The target is thioredoxin from Mobiluncus: MAVQVVTQENMASAMSDNDIVVLEFWASWCAPCRLFTPVYEQASIRNPDVYFGTVNTEEQKSLVSAAGIVSIPTLMIFRQSILVFREAGLLQGTQLDELLHQVRNLDMAQVSANRGVAAS

The starting nanobody, numbered sequentially like the target, is: EVQLVESGGGLVQPGGSLTLSCAASGFNFGLRIMAWYRQAPGKKRELVAGITPVGRTIYMDSVKGRFTISRDNAKNSVYLQMNSLRAEDTAVYYCATYDGSKGGEPAFTGTPDLWGQGTLVTVSS

In silico complex, binder last:
């Protein structure tokens, strides 16, 4: 799947329609974000079953605030709409591939149970 | 069912070396943030070193250059190589973990989800 632009308007459908969602938070002034662009695009090609989204932090202030983003680039990975990974800074393509391997192997029944209890 | 078991503590002379190990079971280790903490007698537990799922590390200032944290995802293990040990490194060392969703800045914020039982390191002549 090609890299998708994520906004306030399409975030909910992106989450509900896809098993795994990766979000990159970026801005045009961010030099490390520009270095990450080709890595992210190549990862989307290698992982066509995964939704790869980008969030422009200058345009999507409500999404940035809701996600608690304080630096960029920041990568977030969701499985079945549950946040399972976040980290700021550049990643290598091999690191992203390994993260997705780990995400695909999660026991989501256990993850859901733990988060349900913690959410109260 | 989720467990962290430390090993490798002991008595060592100043300037000596030890390697601590922490074996993890009962969770997806590869997405966990792993850390070593220590608690000296009469002091608060403090973060010594941490390592993220992607291998980024942090260290407290007093151990930089002397201690190295590493992980082996195939063995579900995290390690702390301690070199050039000093008397002030004497403490109980704890392995600890955070959910990978707790990454970001500042790194290692909040309280770990789970702790090991600890392993004692004594640095004395």
């Amino acid at each position: 799947m090609a890299v998708q632009v994520v906004t306030q308007e399409n975030m909910a459908s992106a989450m509900s329609d896809n098993d795994i969602v990766v979000l990159e938070f970026w801005a045009s002034w961010c030099a490390p974000c520009r270095l990450f662009t080709p890595v992210y695009e190549q990862a989307s090609i290698r992982n066509p079953d995964v939704y790869f989204g980008t969030v422009n932090t200058e345009e999507q202030k409500s999404l940035v605030s809701a996600a608690g983003i304080v630096s960029i680039p920041t990568l977030m990975i969701f499985r079945q709409s549950i946040l399972v990974f976040r980290e700021a800074g550049l990643l290598q393509g091999t690191q992203l591939d390994e993260l997705l391997h780990q995400v695909r192997n999660l026991d989501m029944a256990q993850v859901s149970a733990n988060r349900g209890v913690a959410a109260s | 069912e989720v467990q962290l078991v430390e090993s490798g503590g002991g008595l060592v002379q100043p300037g000596g070396s030890l390697t601590l190990s922490c074996a993890a079971s009962g969770f997806n280790f590869g997405l966990r943030i792993m850390a070593w903490y220590r608690q000296a007698p009469g002091k608060k537990r403090e973060l010594v070193a941490g390592i993220t799922p992607v291998g980024r590390t942090i260290y407290m200032d007093s151990v930089k250059g002397r201690f190295t944290i590493s992980r082996d995802n195939a063995k579900n293990s995290v390690y702390l190589q301690m070199n050039s040990l000093r008397a002030e490194d004497t403490a109980v060392y704890y392995c600890a973990t955070y959910d990978g969703s707790k990454g970001g800045e500042p790194a290692f914020t909040g309280t770990p989800d789970l702790w090991g039982q600890g392993t004692l390191v004594t640095v004395s002549s």

Every structure and ranking here is computed rather than measured, so whatever we say about binding is a prediction.

We begin with V to L at position 54, in CDR2, where the valine rests against target F85, L91, Q95 and L99. The variant ranks higher and becomes the parent, the design we build on and compare against. Leucine keeps those neighbors and adds target E87, and its backbone hydrogen bond shifts from Q95 to E87. The longer side chain probably fills this largely hydrophobic patch better.

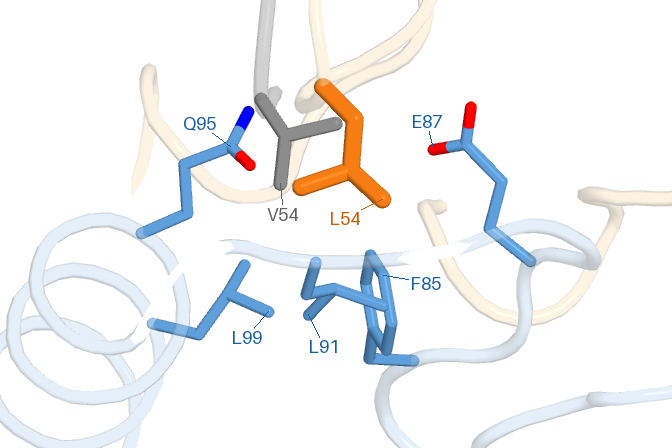
V to L at position 54, with the old side chain gray, the new one orange, and target F85, E87, L91, Q95 and L99 blue. Throughout, dashed lines are the polar contacts of just the one model drawn; the description keeps to bonds found in a majority of the models.

Next come L to I at position 31, G to W at 100 and S to D at 101. In CDR1, L31 touches target F85, Q102, V103 and L106. In CDR3, G100 forms a backbone hydrogen bond with target R86, and S101 lies against target L83 and V84. This trial ranks far lower. Isoleucine keeps only L106, the backbone bond disappears, and both new CDR3 residues merely graze the target. Tryptophan may be too bulky here, though we cannot separate the changes.

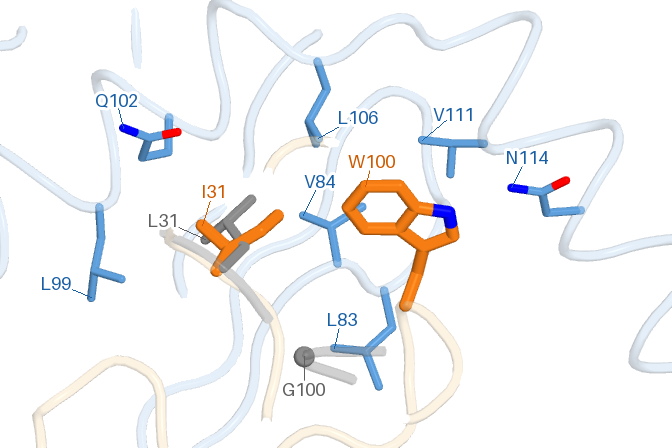
L to I at position 31 and G to W at 100, with target L83, V84, Q102 and L106.

Now take L to M at position 31, L to I at 54 and G to D at 104. Both leucines touch target F85 and nearby helix residues, while G104 in CDR3 brushes target R86. The ranking is far lower. Methionine gains contacts and aspartate forms a salt bridge with R86, but the backbone bonds from binder 54 to target E87 and from G100 to R86 vanish. Those bonds may matter more than the additions.

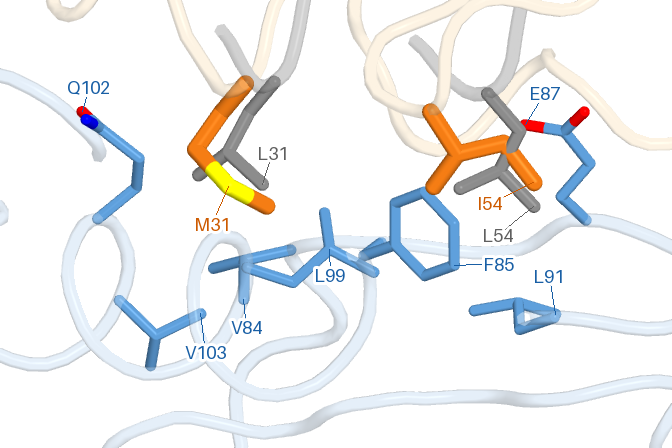
L to M at position 31 and L to I at 54, among target F85, E87, L91, L99 and V103.

What about L to K at position 54, replacing the leucine that sits among target F85, L91 and L99? It ranks far lower, and no reliable binding pose emerges. Burying a charge in that hydrophobic patch is the likely cost.

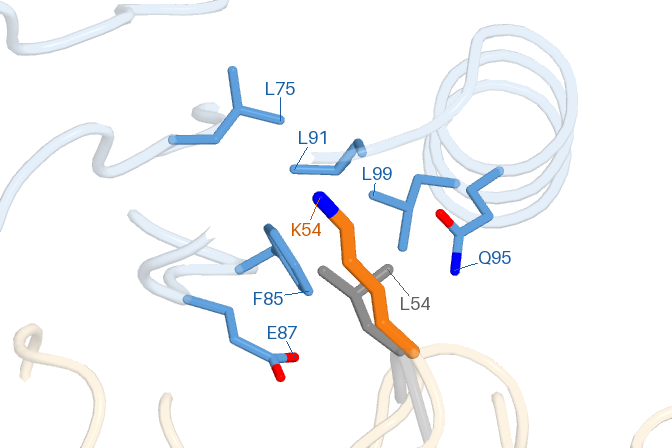
L to K at position 54, laid onto the parent's pose beside target F85, E87, L91 and L99.

Our next trial combines N to T at position 28, P to V at 53 and P to R at 106. N28 in CDR1 touches target L106, P53 in CDR2 touches target F85, and P106 in CDR3 has no stable partner. The combination ranks higher and becomes the parent. Threonine adds target Q102, valine keeps F85, and arginine hydrogen-bonds to the backbone of target G68, despite the nearby positive charge of target R86. Binder G104 gains a backbone bond with R86, while L54 loses its packing against target Q95. The added CDR3 bonds plausibly help, but no change is isolated.

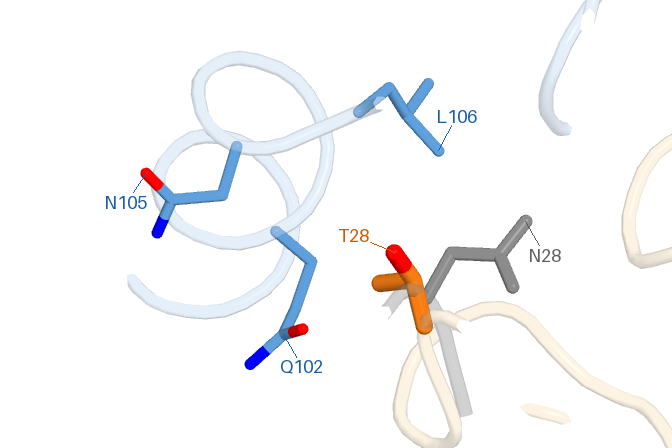
N to T at position 28, with target Q102, N105 and L106.

From there we try D to M at position 99, S to Y at 101 and R to Y at 106, all in CDR3. D99 grazes target V84, S101 meets target L83 and V84, and R106 bonds to target G68. The result ranks far lower. Methionine reaches target N114 and Y101 spreads along the target strand to bond with R86, but the G68 bond and G100's bond to R86 are lost. The larger residues may displace the loop.

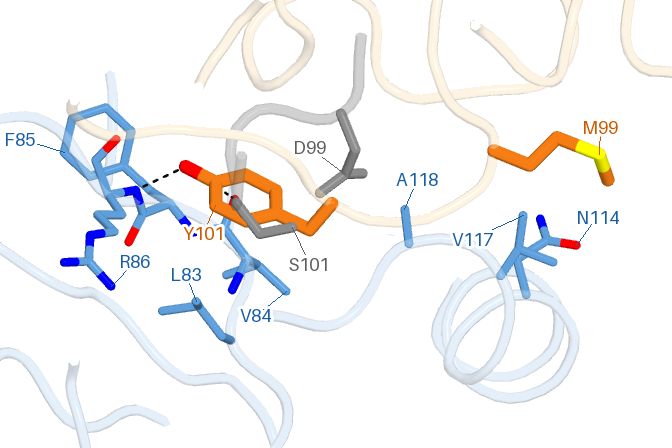
S to Y at position 101 and D to M at 99, with target L83 through R86 and N114.

Consider T to S at position 28, R to P at 56 and G to Y at 104. T28 touches target Q102 and L106, and G104 bonds to target R86. In CDR2, R56 forms a salt bridge with target E87 and a hydrogen bond to the backbone of target A88. This variant ranks far lower and cannot be placed with confidence. Proline cannot supply either of arginine's interactions, which may be part of the reason.

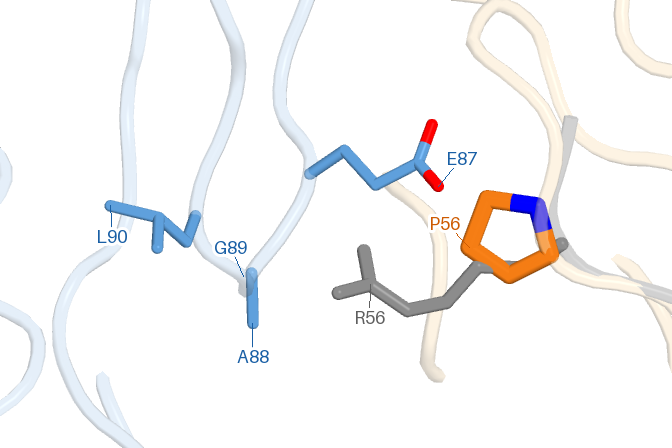
R to P at position 56, laid onto the parent's pose near target E87 through L90.

Another trial joins T to S at position 28 with R to W at 56 and R to Q at 106. The threonine meets target Q102 and L106, and the arginines hold target E87, A88 and G68. It ranks far lower. Serine and tryptophan make only glancing contact, glutamine has no steady partner, and binder G104 loses its bond to target R86. Losing the arginines' polar anchors probably contributes.

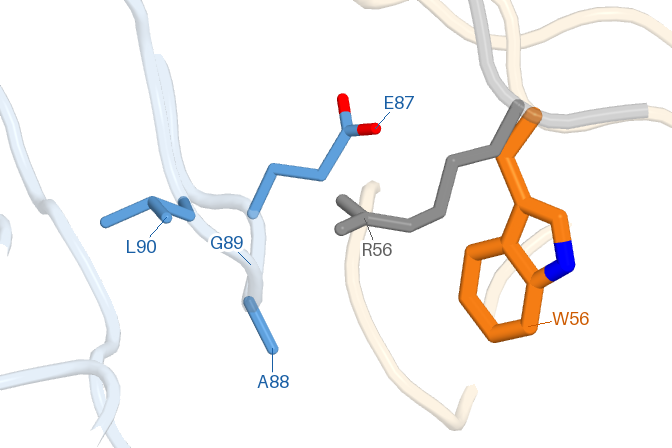
R to W at position 56, beside target E87 through L90.

Then comes G to Q at position 110, a CDR3 site without lasting target contact. The ranking is essentially unchanged, so the parent stays. Glutamine finds no partner either, which likely explains the indifference.

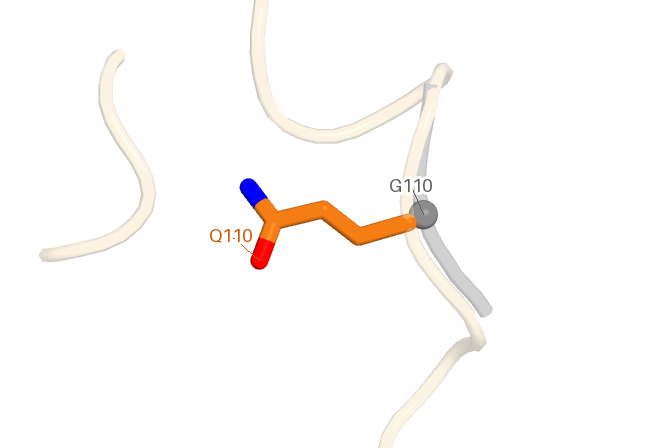
G to Q at position 110, with no target residue close enough to draw.

We turn to T to P at position 28, R to P at 56 and G to L at 100. The old residues engage target Q102 and L106, E87 and A88, and R86, respectively. Together the changes rank far lower. There is no dependable pose to interpret, but disturbing contacts in all three loops may be too much.

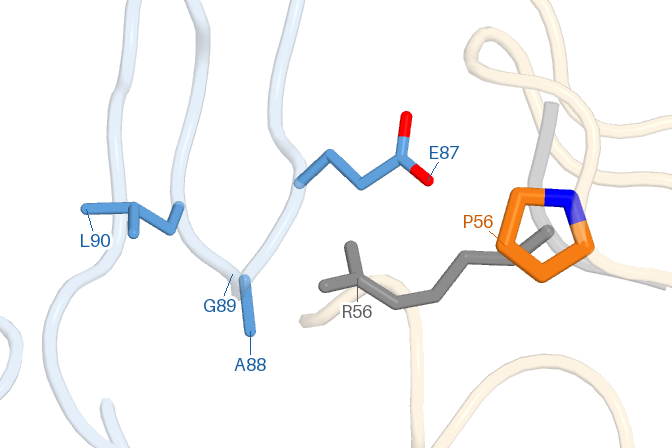
R to P at position 56, with target E87 through L90.

Now we make only S to T at position 101, where serine lies against target L83 and V84. This ranks lower. Threonine keeps both contacts, but the backbone bond to target R86 passes from binder G104 to G103, R106 releases target G68, and binder E105 picks up target V70 and S71. One extra methyl group seems enough to rearrange CDR3.

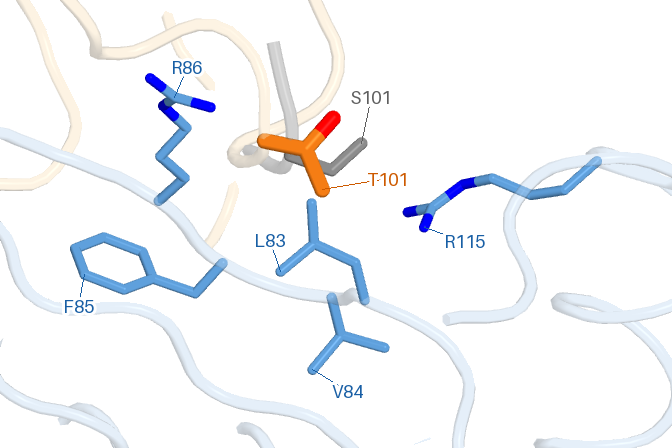
S to T at position 101, with target L83 through R86 and R115.

Next are L to I at position 54, S to A at 101 and K to Y at 102. L54 meets target F85, E87 and L91, S101 meets target L83 and V84, and K102 skims target R86. The trio ranks far lower. Packing at 54 and 101 survives, but tyrosine finds no stable contact, and hydrogen bonds are lost from binder 54, 104 and 106 to target E87, R86 and G68. Similar packing apparently cannot make up for them.

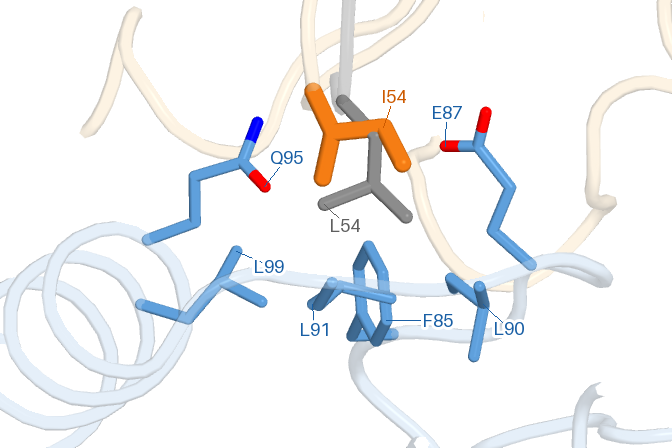
L to I at position 54, among target F85, E87, L91, Q95 and L99.

Take G to Y at position 104 alone, where glycine shares a backbone bond with target R86. It ranks lower than the parent. Tyrosine makes no lasting contact, R56 loses its salt bridge with target E87, and R106 loses its bond to target G68. Glycine's small size and flexibility probably let the loop settle here.

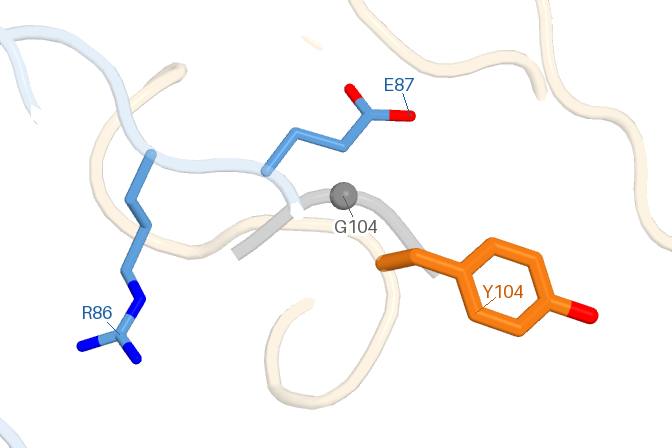
G to Y at position 104, beside target R86 and E87.

We then combine V to L at position 53, G to Q at 100 and S to N at 101. The old residues all meet one target strand, at F85, at R86, and at L83 and V84. The design ranks far lower, with no trustworthy pose. Each replacement is larger, so crowding is a reasonable guess.

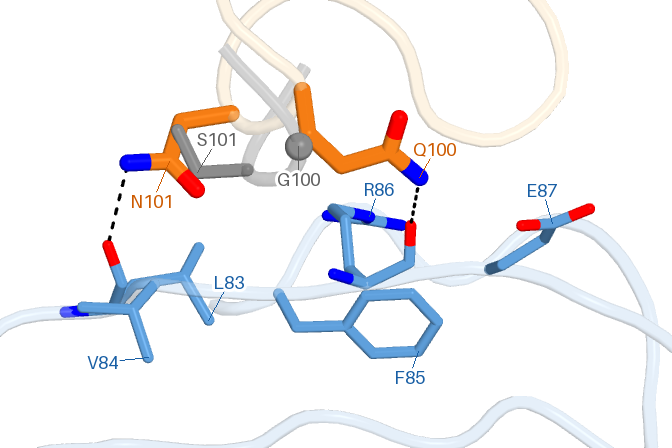
S to N at position 101 and G to Q at 100, along target L83 through E87.

Now come T to Y at position 28, G to Y at 30 and D to V at 99. T28 touches target Q102 and L106, while G30 and D99 brush target Q102 and V84, respectively. This ranks far lower. Y28 meets target L106, V111 and N114, Y30 meets target E98 and Q102, and valine reaches N114. However, the backbone bond to target R86 moves from G100 to G103, suggesting a less favorable seating of CDR3.

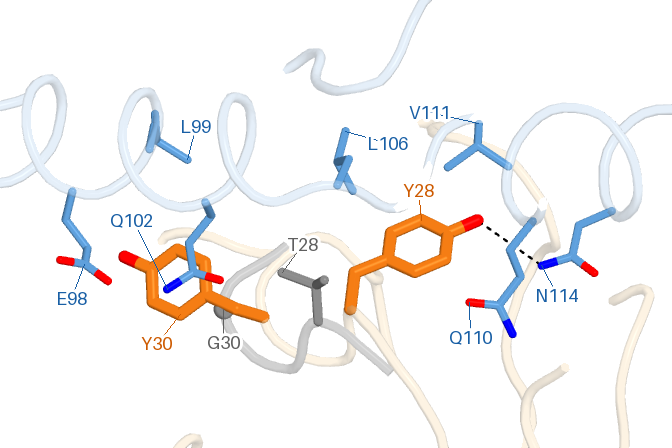
T to Y at position 28 and G to Y at 30, with target E98, Q102, L106, V111 and N114.

Consider K to R at position 102, E to L at 105 and G to Q at 110, all in CDR3. The lysine skims target R86, and the others have no steady partner. The variant ranks higher and becomes the parent. Arginine still only skims R86 and the other two stay unengaged, so the contacts do not explain the gain.

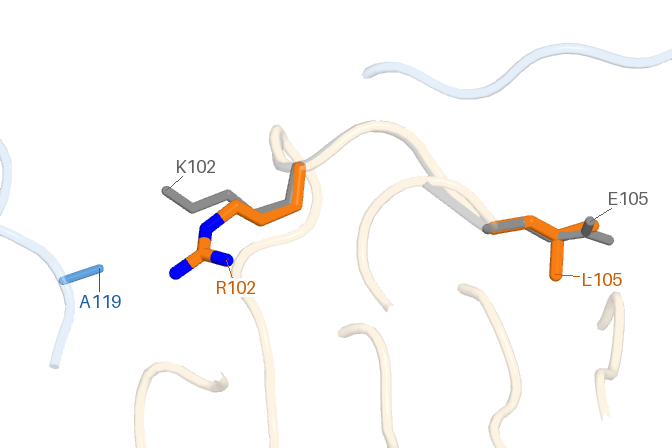
K to R at position 102 and E to L at 105, with target A119.

On that parent we try I to V at position 33, V to P at 53 and L to V at 54. I33 in CDR1 has no stable target contact, V53 touches target F85, and L54 meets target F85, E87, L91 and L99. The ranking comes out far lower. V33 stays unengaged and P53 keeps F85, but V54 loses E87. Also gone are T28's contact with target Q102, D99's salt bridge with target R115 and G100's bond to target R86, so the effects seem to spread across the loops.

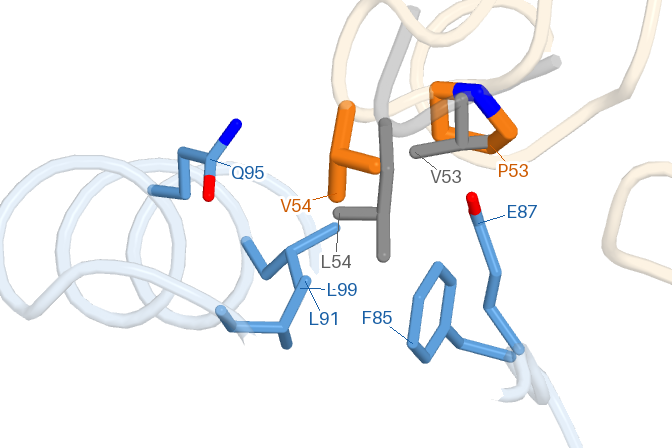
L to V at position 54 and V to P at 53, with target F85, E87, L91 and L99.

The best design therefore carries T28, V53, L54, R102, L105, R106 and Q110. It ranks far higher than the start, with a confidently predicted interface: EVQLVESGGGLVQPGGSLTLSCAASGFTFGLRIMAWYRQAPGKKRELVAGITVLGRTIYMDSVKGRFTISRDNAKNSVYLQMNSLRAEDTAVYYCATYDGSRGGLRAFTQTPDLWGQGTLVTVSS

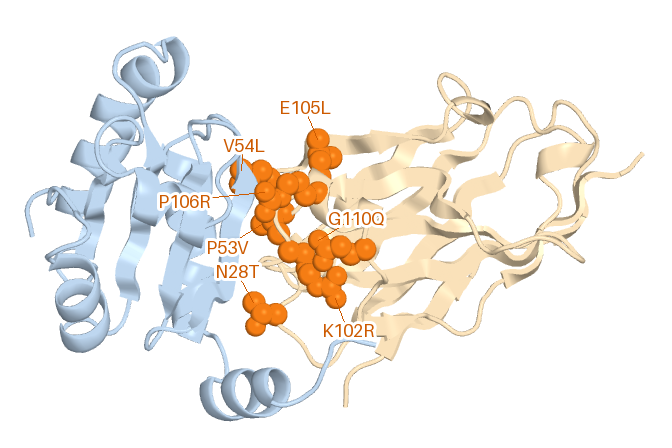
The whole final complex, with the target pale blue, the binder pale orange and side chains that differ from the start as orange spheres.

So what does this target want? The predictions favor hydrophobic side chains around target F85: leucine at binder position 54, reaching target L91 and L99, and, less firmly established, valine at 53 and leucine at 31. Beside them, binder T28 meets target Q102 and L106. The favored polar anchors are T52 and R56 for target E87, D99 for target R115, and R106 for target G68. In CDR3, the predictions prefer glycines at 100 and 104, whose backbones bond to target R86, and a small serine at 101.

They disfavor lysine or the shorter valine at 54, threonine at 101 and tyrosine at 104. Enlarging G100 or replacing R56 also looks risky, though those changes appear only in combinations. Above all, the predictions favor preserving the backbone bonds to the target's strand over adding side-chain contacts at their expense.